Interviewer: What is the target, and what does the binder look like at the outset? These are the two starting sequences.
Target: MKPNKLSDGGGLFLLIQSEDSKLWRQAYRFDGKQKLLSLGPYPQTSLSDARIARDANKKLLAQGIDPSAQRKLDRKSSQLSRLST
Starting binder, an antibody Fv: VH: QVQLQESGPGLVKPSETLSLTCTVSGYSISSGVGWGWIRQPPGKGLEWIGSILFGEMIDYNPSLKTRVTISVDTSKNQFSLKLSSVTAADTAVYYCARGDISDDDDTDEFGYYPDIWGQGTMVTVSS VL: QSALTQPPSASGSPGQSVTISCTGTSSNIGGYNYVSWYQQHPGKAPKLMIYEVSKRPSGVPDRFSGSKSGNTASLTVSGLQAEDEADYYCSSYTSNGVLVFGGGTKLTVL

Modelled complex:
């Protein structure tokens, strides 16, 4: 069974895997490659939250920063900050 | 049910612009992930022309890139193909298609494939 | 000129199995799981039979199956029926964002 996808523009879409599994994703291009970034489950992540995340990621892209690479760096930085306190 | 229907002139003169429209019914074009054009010269294989993904990620076949434009009109639930400076080599059946994306569970990358095709329309380039 | 190589023809008798190959490179079939297969009857639009190497869309009989090994993808049609007589095209997405099709295989049911 093929999952349904509902686009909301700017690369943002909802991946509907089942009635109980809906995931926000963002499609984008970086360094000539087409990439996907997970933005969190629906409804725990609202449409408005997903749009805010999409727009923040588009700002990173405009700066030449890969949002997926930046997320990995932010997770490491947050983890190190918690350990230092 | 999703249906796609190509429309446009069946005869185009050399050096002119081939212009086709795909009308989508049973589905909102703005909700779809991908829309594309594929052609097939008589008795020959399929050739991808180009696609637009998520309303903004556009790719064209490198062999056609300088002559092709794909656009979307969400208010009419249509998308279009323009191919400029046509020659007899552009004679083909032209298909519009809805597409979807493929992803690998373990990678950040994705691919594209047409999943629902229009009936096709024959375009002949002749004086 | 096709980036994906298919045999120009294949044949089998009713009830038999036929496998159609599609050979590419590490930058398409070998490197990614973006292989699709299309069936085209004369005068008709192509129909998606297989996507993501081996997945069948709803309504496609399970006698159609797909696989790949290295740079070669395969479509297997088992329990061959007269209506399976058609042209078959593989496709793959490339590392540089281009969709390519194989040259096509004419399947004849004997």
């Amino acid at each position: 069974m093929k999952p349904n996808k509902l686009s909301d523009g700017g690369g943002l879409f909802l991946l509907i895997q089942s009635e109980d599994s809906k995931l926000w994703r963002q499609a984008y291009r970086f360094d000539g490659k087409q990439k996907l970034l997970s933005l969190g489950p629906y409804p725990q992540t609202s449409l408005s939250d997903a749009r805010i995340a999409r727009d923040a990621n588009k700002k990173l892209l405009a700066q030449g920063i890969d949002p997926s690479a930046q997320r990995k760096l932010d997770r490491k930085s947050s983890q190190l900050s918690r350990l230092s306190t | 049910q999703v249906q796609l229907q190509e429309s446009g002139p069946g005869l185009v003169k050399p050096s002119e612009t081939l212009s086709l429209t795909c009308t989508v019914s049973g589905y909102s074009i703005s909700s779809g992930v991908g829309w594309g054009w594929i052609r097939q010269p008589p008795g020959k294989g399929l050739e991808w022309i180009g696609s637009i993904l998520f309303g903004e990620m556009i790719d064209y076949n490198p062999s056609l890139k300088t002559r092709v434009t794909i656009s979307v009109d969400t208010s009419k639930n249509q998308f279009s193909l323009k191919l400029s400076s046509v020659t007899a080599a552009d004679t083909a059946v032209y298909y519009c298609a809805r597409g979807d994306i493929s992803d690998d569970d373990d990678t950040d990358e994705f691919g594209y494939y047409p999943d629902i095709w229009g009936q096709g329309t024959m375009v002949t380039v002749s004086s | 000129q096709s980036a994906l190589t298919q045999p120009p023809s294949a044949s089998g008798s009713p009830g038999q199995s036929v496998t159609i190959s599609c050979t590419g490179t590490s930058s398409n079939i070998g490197g990614y799981n973006y292989v699709s297969w299309y069936q085209q009857h004369p005068g008709k639009a192509p129909k998606l039979m297989i996507y993501e190497v081996s997945k069948r869309p709803s309504g496609v009989p399970d006698r159609f199956s797909g696989s790949k090994s290295g740079n070669t993808a395969s479509l297997t049609v088992s329990g061959l029926q007269a209506e399976d007589e058609a042209d078959y095209y593989c496709s793959s997405y490339t590392s540089n964002g281009v969709l390519v099709f194989g040259g096509g295989t004419k399947l004849t049911v004997l």

Designer: The target is an Arm DNA-binding domain-containing protein from Pseudomonadota, and the sequence may be just one domain of it. The binder pairs a heavy variable domain, H:, with a light one, L:. Numbering simply runs along each chain, not by an antibody scheme.

Interviewer: Where on the target does the binder sit?

Designer: Mostly on its strands, around Lys5 to Phe13, Arg25 to Arg29 and Lys33 to Leu36, with the N-terminal loop and Lys58 at the edges. The surface mixes basic side chains with nonpolar patches such as Phe13, Ala27 and Leu36. Every verdict on binding here rests on a computed estimate of the interface, and the structures are modelled too; nothing is measured.

Interviewer: The starting binder is the first reference. Were it to carry H:p.Phe54Tyr and L:p.Tyr51Phe, how would it fare?

Designer: Likely far worse than the reference, by prediction, so the reference stays. H:Phe54, in CDR-H2, lies against the target's Gly11, Phe13 and Ala27, and H:Tyr54 keeps all three. L:Tyr51, a framework residue, loses its contact with the target's Lys2 on becoming Phe. One possible reason is that the added hydroxyl at H:54 suits nonpolar surroundings poorly, but the two swaps aren't separated.

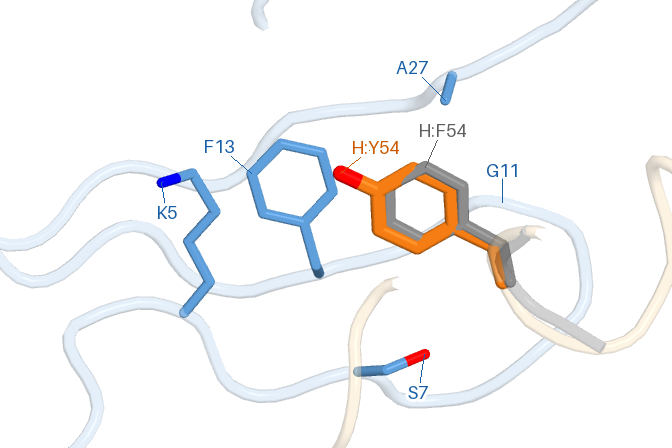
H:p.Phe54Tyr beside the target's Gly11, Phe13 and Ala27, with the old side chain gray, the new one orange and the target's residues blue. These views use one predicted model apiece and draw its polar contacts as dashes; the text goes by what most predictions agree on, which may be fewer bonds.

Interviewer: Describe the binding consequence of H:p.Ser30Arg, H:p.Glu109Thr and L:p.Tyr93Pro together.

Designer: None, or close to it, as predicted; the reference stands. H:Arg30 grazes the target's Ser7 just as serine does. H:Thr109 gives up the contact with Lys33, and L:Pro93 gives up a hydrogen bond and packing with Gln34. H:Phe110 also loses a backbone bond to Gln34, while H:Tyr113 gains a hydrogen bond to Lys2. Perhaps the gain offsets the losses, though the contacts don't settle it.

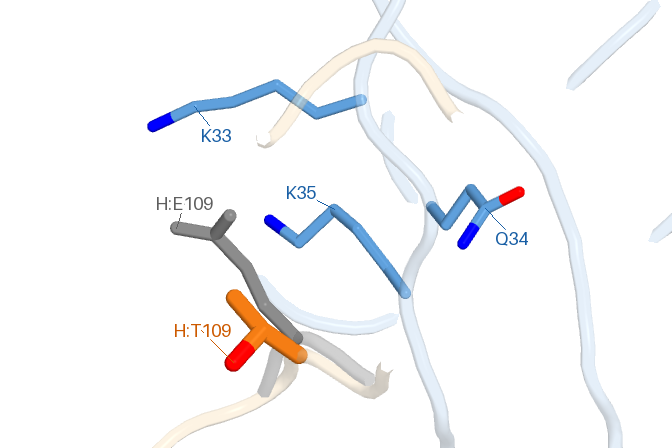
H:p.Glu109Thr near the target's Lys33, Gln34 and Lys35.

Interviewer: Does H:p.Gly32Glu, on its own, undermine what the reference already does well?

Designer: No, it is predicted to keep pace, which isn't enough to replace the reference. In CDR-H1, glycine only grazes the target's Ser7, and so does glutamate. The new negative charge finds no salt bridge, which may be why it brings no benefit. L:Tyr93 loses its hydrogen bond to Gln34, at no evident cost.

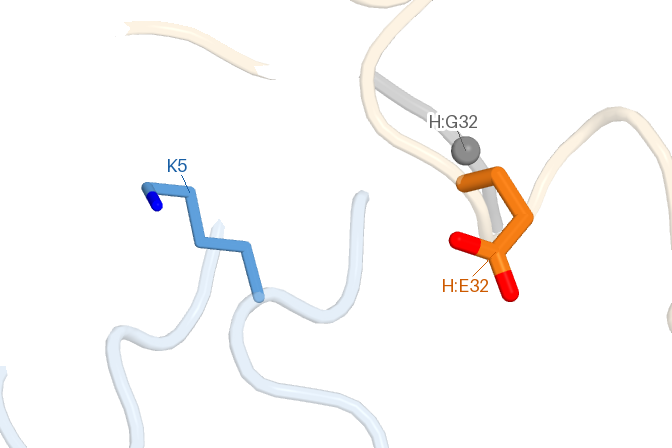
H:p.Gly32Glu, drawn with the target's Lys5.

Interviewer: Does combining H:p.Asp103Ser, H:p.Phe110Leu and H:p.Tyr113Asp make this a better binder?

Designer: No, a worse one, the model expects, and the reference holds. H:Asp103, in CDR-H3, forms a salt bridge with the target's Arg25 and packs against Leu36; serine leaves only slight contact with either. H:Leu110 keeps its neighbours, Ala27, Gln34, Lys35 and Leu36, but loses the backbone bond to Gln34. H:Asp113 gains a salt bridge with Lys2. The lost charge pairing at H:103 may outweigh that gain, but the design can't isolate it.

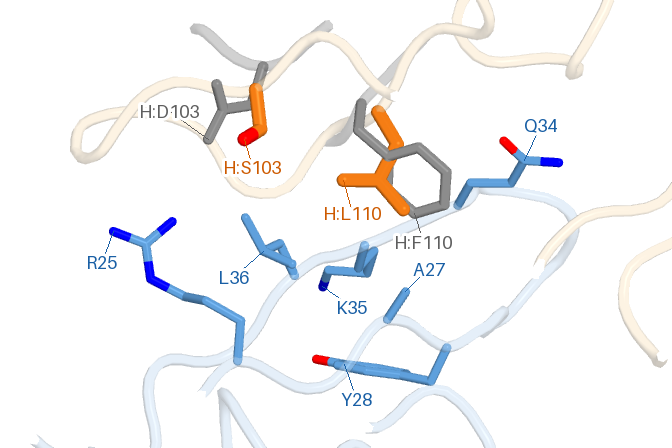
H:p.Asp103Ser and H:p.Phe110Leu near the target's Arg25, Gln34, Lys35 and Leu36.

Interviewer: Were the binder to carry H:p.Asp59Leu with H:p.Phe110Leu, how would it compare with the reference?

Designer: Likely far worse, by prediction, so nothing carries forward. H:Asp59, in CDR-H2, pairs with the target's Arg29 in a salt bridge. Leucine can't, and packs on Gln34 instead. H:Leu110 keeps all of phenylalanine's contacts here, including the backbone bond. Leaving Arg29 without its acidic partner is a plausible cause, though H:p.Phe110Leu may contribute.

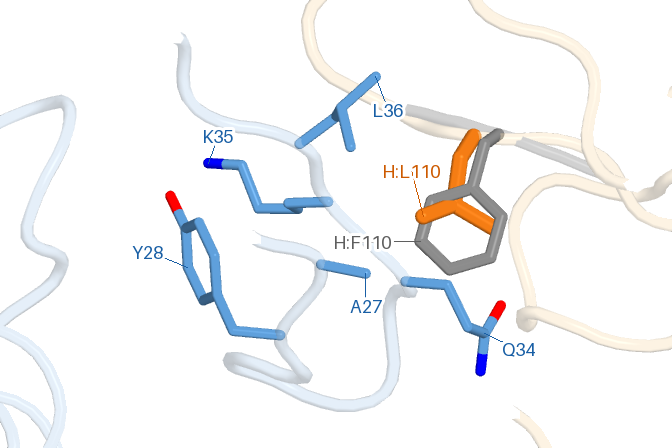
H:p.Phe110Leu beside the target's Ala27, Gln34, Lys35 and Leu36.

Interviewer: One word again, for H:p.Phe54Tyr with H:p.Phe110Tyr?

Designer: Decline, and a large one as modelled; the reference stays. Both tyrosines keep the contacts of the phenylalanines they replace, and H:Tyr110 even adds a hydrogen bond to the target's Gln34. Elsewhere, H:Met57 loses Gln34 and H:Ile101 loses Leu36. The contacts explain little of so large a drop. A poorly placed hydroxyl at H:54 remains a candidate, and the one at H:110 can't be excluded.

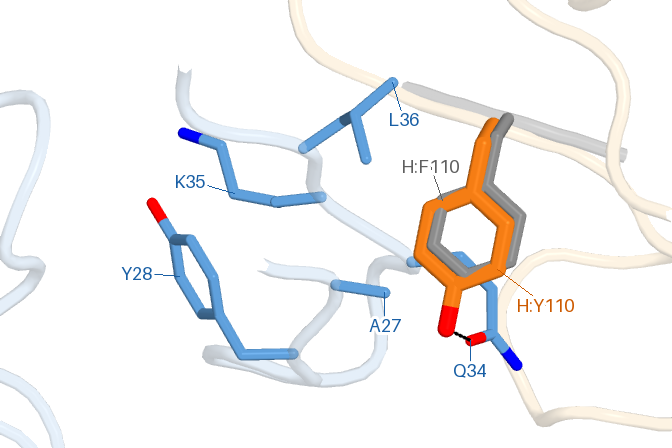
H:p.Phe110Tyr with the target's Ala27, Gln34, Lys35 and Leu36.

Interviewer: Does pairing H:p.Leu53Phe with L:p.Tyr93Arg undermine what the reference does well?

Designer: Yes, it is predicted to undermine it, so the reference is unchanged. H:Phe53 loses a marginal contact with the target's Gln34, and L:Arg93 loses tyrosine's hydrogen bond and packing there. Other anchors go too: H:Ser31's backbone bond to Ser7 and H:Glu56's salt bridge with Lys58. An arginine facing such a basic surface may be unwelcome, but H:p.Leu53Phe could share the blame.

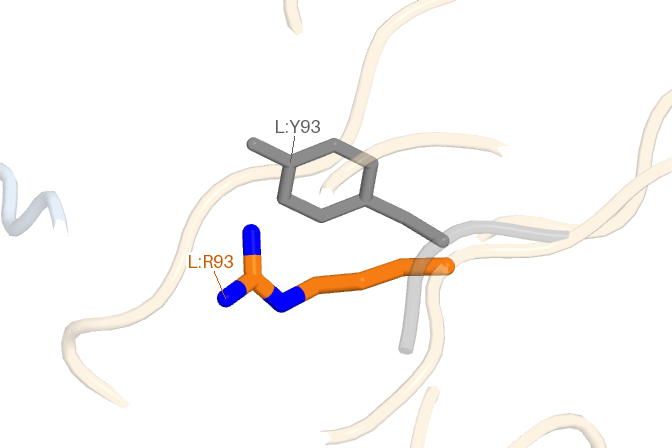
L:p.Tyr93Arg, with the old binder laid onto the new pose and no target residue close enough to draw.

Interviewer: Do H:p.Gly32Leu and H:p.Arg98Lys, taken together, make a better binder?

Designer: Yes, the prediction says so, and both swaps enter the new reference. H:Leu32 now packs on the target's Pro3, where glycine offers no side chain to do so. H:Arg98, in CDR-H3, sits close to Lys2 with the same charge, while H:Lys98 has no steady contact. The nonpolar contact with Pro3 may help, as may the eased repulsion; the design doesn't say which matters more.

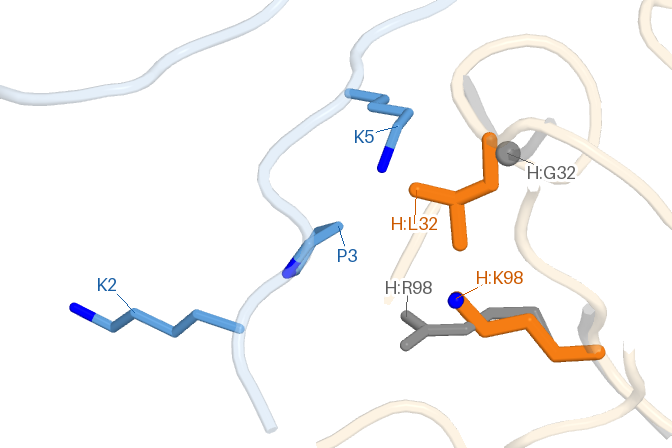
H:p.Gly32Leu and H:p.Arg98Lys near the target's Lys2, Pro3 and Lys5.

Interviewer: Against that new reference, how would H:p.Phe110Trp alone fare?

Designer: Likely better, by prediction, and it becomes part of the reference. H:Trp110 keeps the target's Ala27, Gln34, Lys35 and Leu36, and adds Arg29. Its side chain also hydrogen-bonds to the backbone of Tyr28 and Lys35, while its own backbone bonds to Gln34 persist. H:Met57 loses several contacts in exchange. Since this is a lone swap, the gain belongs to it, plausibly because tryptophan is larger and can hydrogen-bond where phenylalanine's side chain can't.

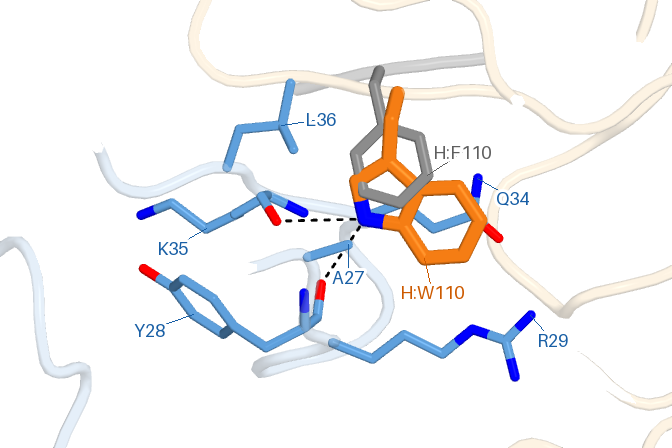
H:p.Phe110Trp among the target's Ala27, Tyr28, Arg29, Gln34, Lys35 and Leu36.

Interviewer: What do H:p.Ser30Asn, H:p.Phe54Ile and H:p.Gly111Ala do to binding?

Designer: Decline, a steep one by prediction, and the reference stays. H:Ile54 keeps the target's Gly11 and Ala27 but loses Phe13 and the backbone bond to Gly10. H:Asn30 still grazes Ser7, and H:Ala111 loses only a marginal touch on Gln34. Around them, H:Ser31 loses its bond to Ser7 and H:Val33 its contact with Lys5. Isoleucine's smaller, non-aromatic side chain may fill the H:54 site poorly, though three swaps arrive together.

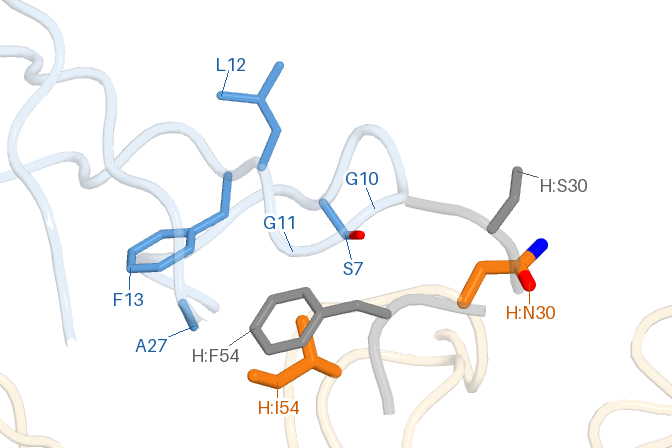
H:p.Phe54Ile and H:p.Ser30Asn near the target's Ser7, Gly10, Gly11, Phe13 and Ala27.

Interviewer: Do H:p.Asp108Asn, H:p.Gly111Phe and L:p.Tyr93Gly undermine the reference's strengths?

Designer: No, the design is expected to keep pace, and the reference remains. H:108 bonds to the target's Leu36 through its backbone, and asparagine preserves that, which may be why losing the charge is tolerated. H:Phe111 merely grazes Gln34, as glycine does. L:Gly93 drops tyrosine's hydrogen bonds to Arg29 and Gln34 without a visible penalty in this combination.

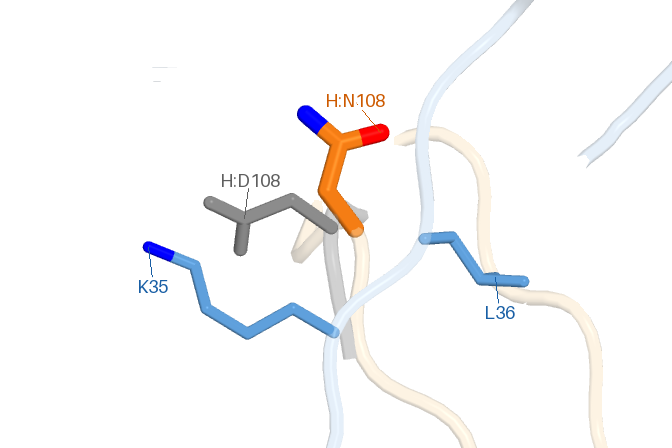
H:p.Asp108Asn beside the target's Lys35 and Leu36.

Interviewer: Is the binder a better one with H:p.Tyr27Phe, H:p.Phe54Tyr and L:p.Gly97Asp?

Designer: No, a far worse one, according to the prediction, so the reference holds. H:Phe27 still packs on the target's Pro3, and L:Asp97 gains a salt bridge with Arg29. H:Tyr54 adds Ser7 to its neighbours but loses the backbone bond to Gly10. H:Trp110 and L:Tyr93 each lose a hydrogen bond to Gln34. The H:54 hydroxyl is again a suspect, not a proven cause.

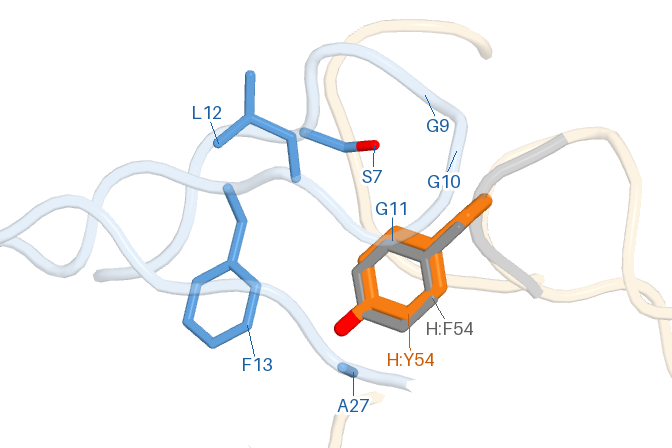
H:p.Phe54Tyr near the target's Ser7, Gly10, Gly11, Phe13 and Ala27.

Interviewer: How would H:p.Tyr27Leu, H:p.Asp59Asn and L:p.Thr94Leu compare with the reference?

Designer: Likely far worse, as computed, and none is kept. H:Leu27 loses tyrosine's contact with the target's Pro3. H:Asn59 gives up the salt bridge with Arg29 and only brushes against it. L:Leu94 stays at the margin of Gln34, as threonine does. Asparagine is close to aspartate in size but uncharged, so the missing charge is a reasonable suspect, alongside the loss at H:27.

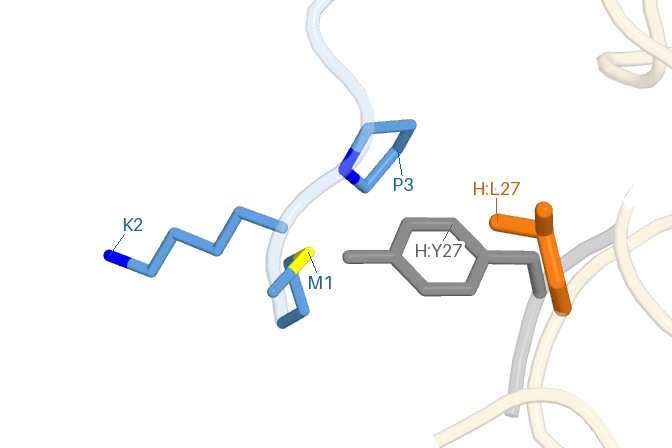
H:p.Tyr27Leu near the target's Met1, Lys2 and Pro3.

Interviewer: And H:p.Ser31Asp alone?

Designer: None, by prediction: it runs level, and the reference stays. This CDR-H1 residue meets the target's Ser7 through a backbone-to-backbone hydrogen bond, which aspartate retains. The new charge makes no recorded contact, so it's unsurprising that the swap changes little.

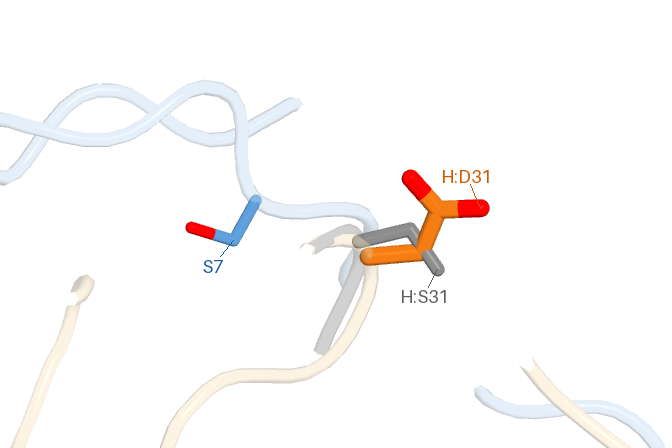
H:p.Ser31Asp beside the target's Ser7.

Interviewer: Do H:p.Asp100Asn, H:p.Asp103Thr and L:p.Tyr93Phe undermine the reference?

Designer: Yes, severely, the model predicts, so it remains in place. H:Asn100 loses a salt bridge with the target's Lys5. H:Thr103 loses the one with Arg25, along with contacts to Lys5, Phe13 and Leu36, though it still packs on Arg25. L:Phe93 loses hydrogen bonds to Arg29 and Gln34. Removing two negative charges from a basic surface is the likeliest reason, but the shares can't be divided.

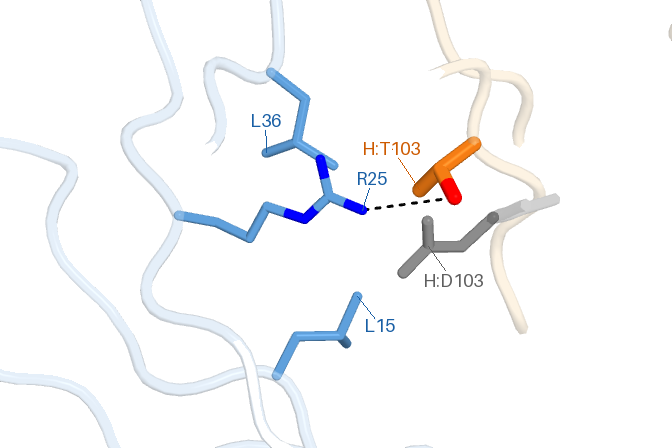
H:p.Asp103Thr near the target's Leu15, Arg25 and Leu36, with the old binder laid onto the new pose.

Interviewer: Does the trio H:p.Glu56Asp, H:p.Asp108Glu and L:p.Tyr93Asp make a better binder?

Designer: Yes, it is predicted to, and all three swaps join the reference. H:Asp56 keeps the salt bridge with the target's Lys58 but loses packing on Gly10. H:Glu108 keeps the backbone bond to Leu36. L:Asp93 holds its hydrogen bond to Gln34 while losing the one to Arg29. H:Phe54 also gains Gly9, and H:Met57 gains Arg29. An extra negative charge near a basic surface may help, but no single swap earns the credit.

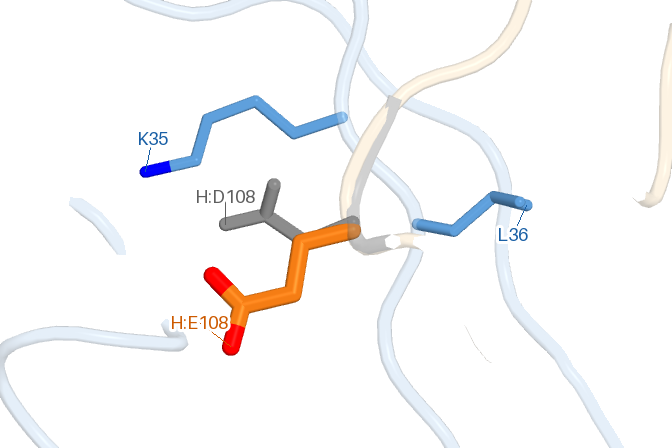
H:p.Asp108Glu beside the target's Lys35 and Leu36.

Interviewer: So which design ends up best?

Designer: This last one. It carries H:p.Gly32Leu, H:p.Glu56Asp, H:p.Arg98Lys, H:p.Asp108Glu, H:p.Phe110Trp and L:p.Tyr93Asp. It is predicted to be far better than the starting binder, and the model is confident of the interface. Whether it binds in reality is unknown.
Final binder: VH: QVQLQESGPGLVKPSETLSLTCTVSGYSISSLVGWGWIRQPPGKGLEWIGSILFGDMIDYNPSLKTRVTISVDTSKNQFSLKLSSVTAADTAVYYCAKGDISDDDDTEEWGYYPDIWGQGTMVTVSS VL: QSALTQPPSASGSPGQSVTISCTGTSSNIGGYNYVSWYQQHPGKAPKLMIYEVSKRPSGVPDRFSGSKSGNTASLTVSGLQAEDEADYYCSSDTSNGVLVFGGGTKLTVL

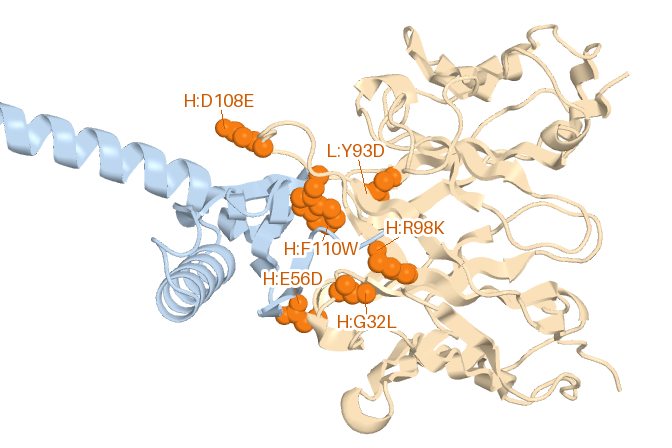
The whole final complex, target pale blue and binder pale orange, with the side chains that differ from the start as orange spheres.

Interviewer: What, then, does this target want from a binder?

Designer: The predictions favor a large aromatic at H:110, and tryptophan is the clearest lesson because it is tested alone. They favor phenylalanine at H:54, against Gly11, Phe13 and Ala27: every design with tyrosine or isoleucine there fares far worse, though always with other swaps present.

They also favor acids facing the target's basic residues: H:Asp59 toward Arg29, H:Asp100 and H:Asp103 toward Lys5, and H:Asp56 toward Lys58. Designs that neutralize H:59, H:100 or H:103 all lose ground, again in combinations. At H:32, leucine against Pro3 looks useful, while glutamate merely keeps pace.

Interviewer: Where is there freedom, and what should one avoid?

Designer: H:31 and H:108 work largely through their backbones, so their side chains seem more negotiable. L:93 is less clear: proline and glycine appear in designs that hold level, arginine and phenylalanine in ones that fall, aspartate in one that rises. What the predictions advise against is a hydroxyl or a smaller side chain at H:54, the loss of acids that pair with lysine or arginine, and, more tentatively, new positive charge facing this basic surface.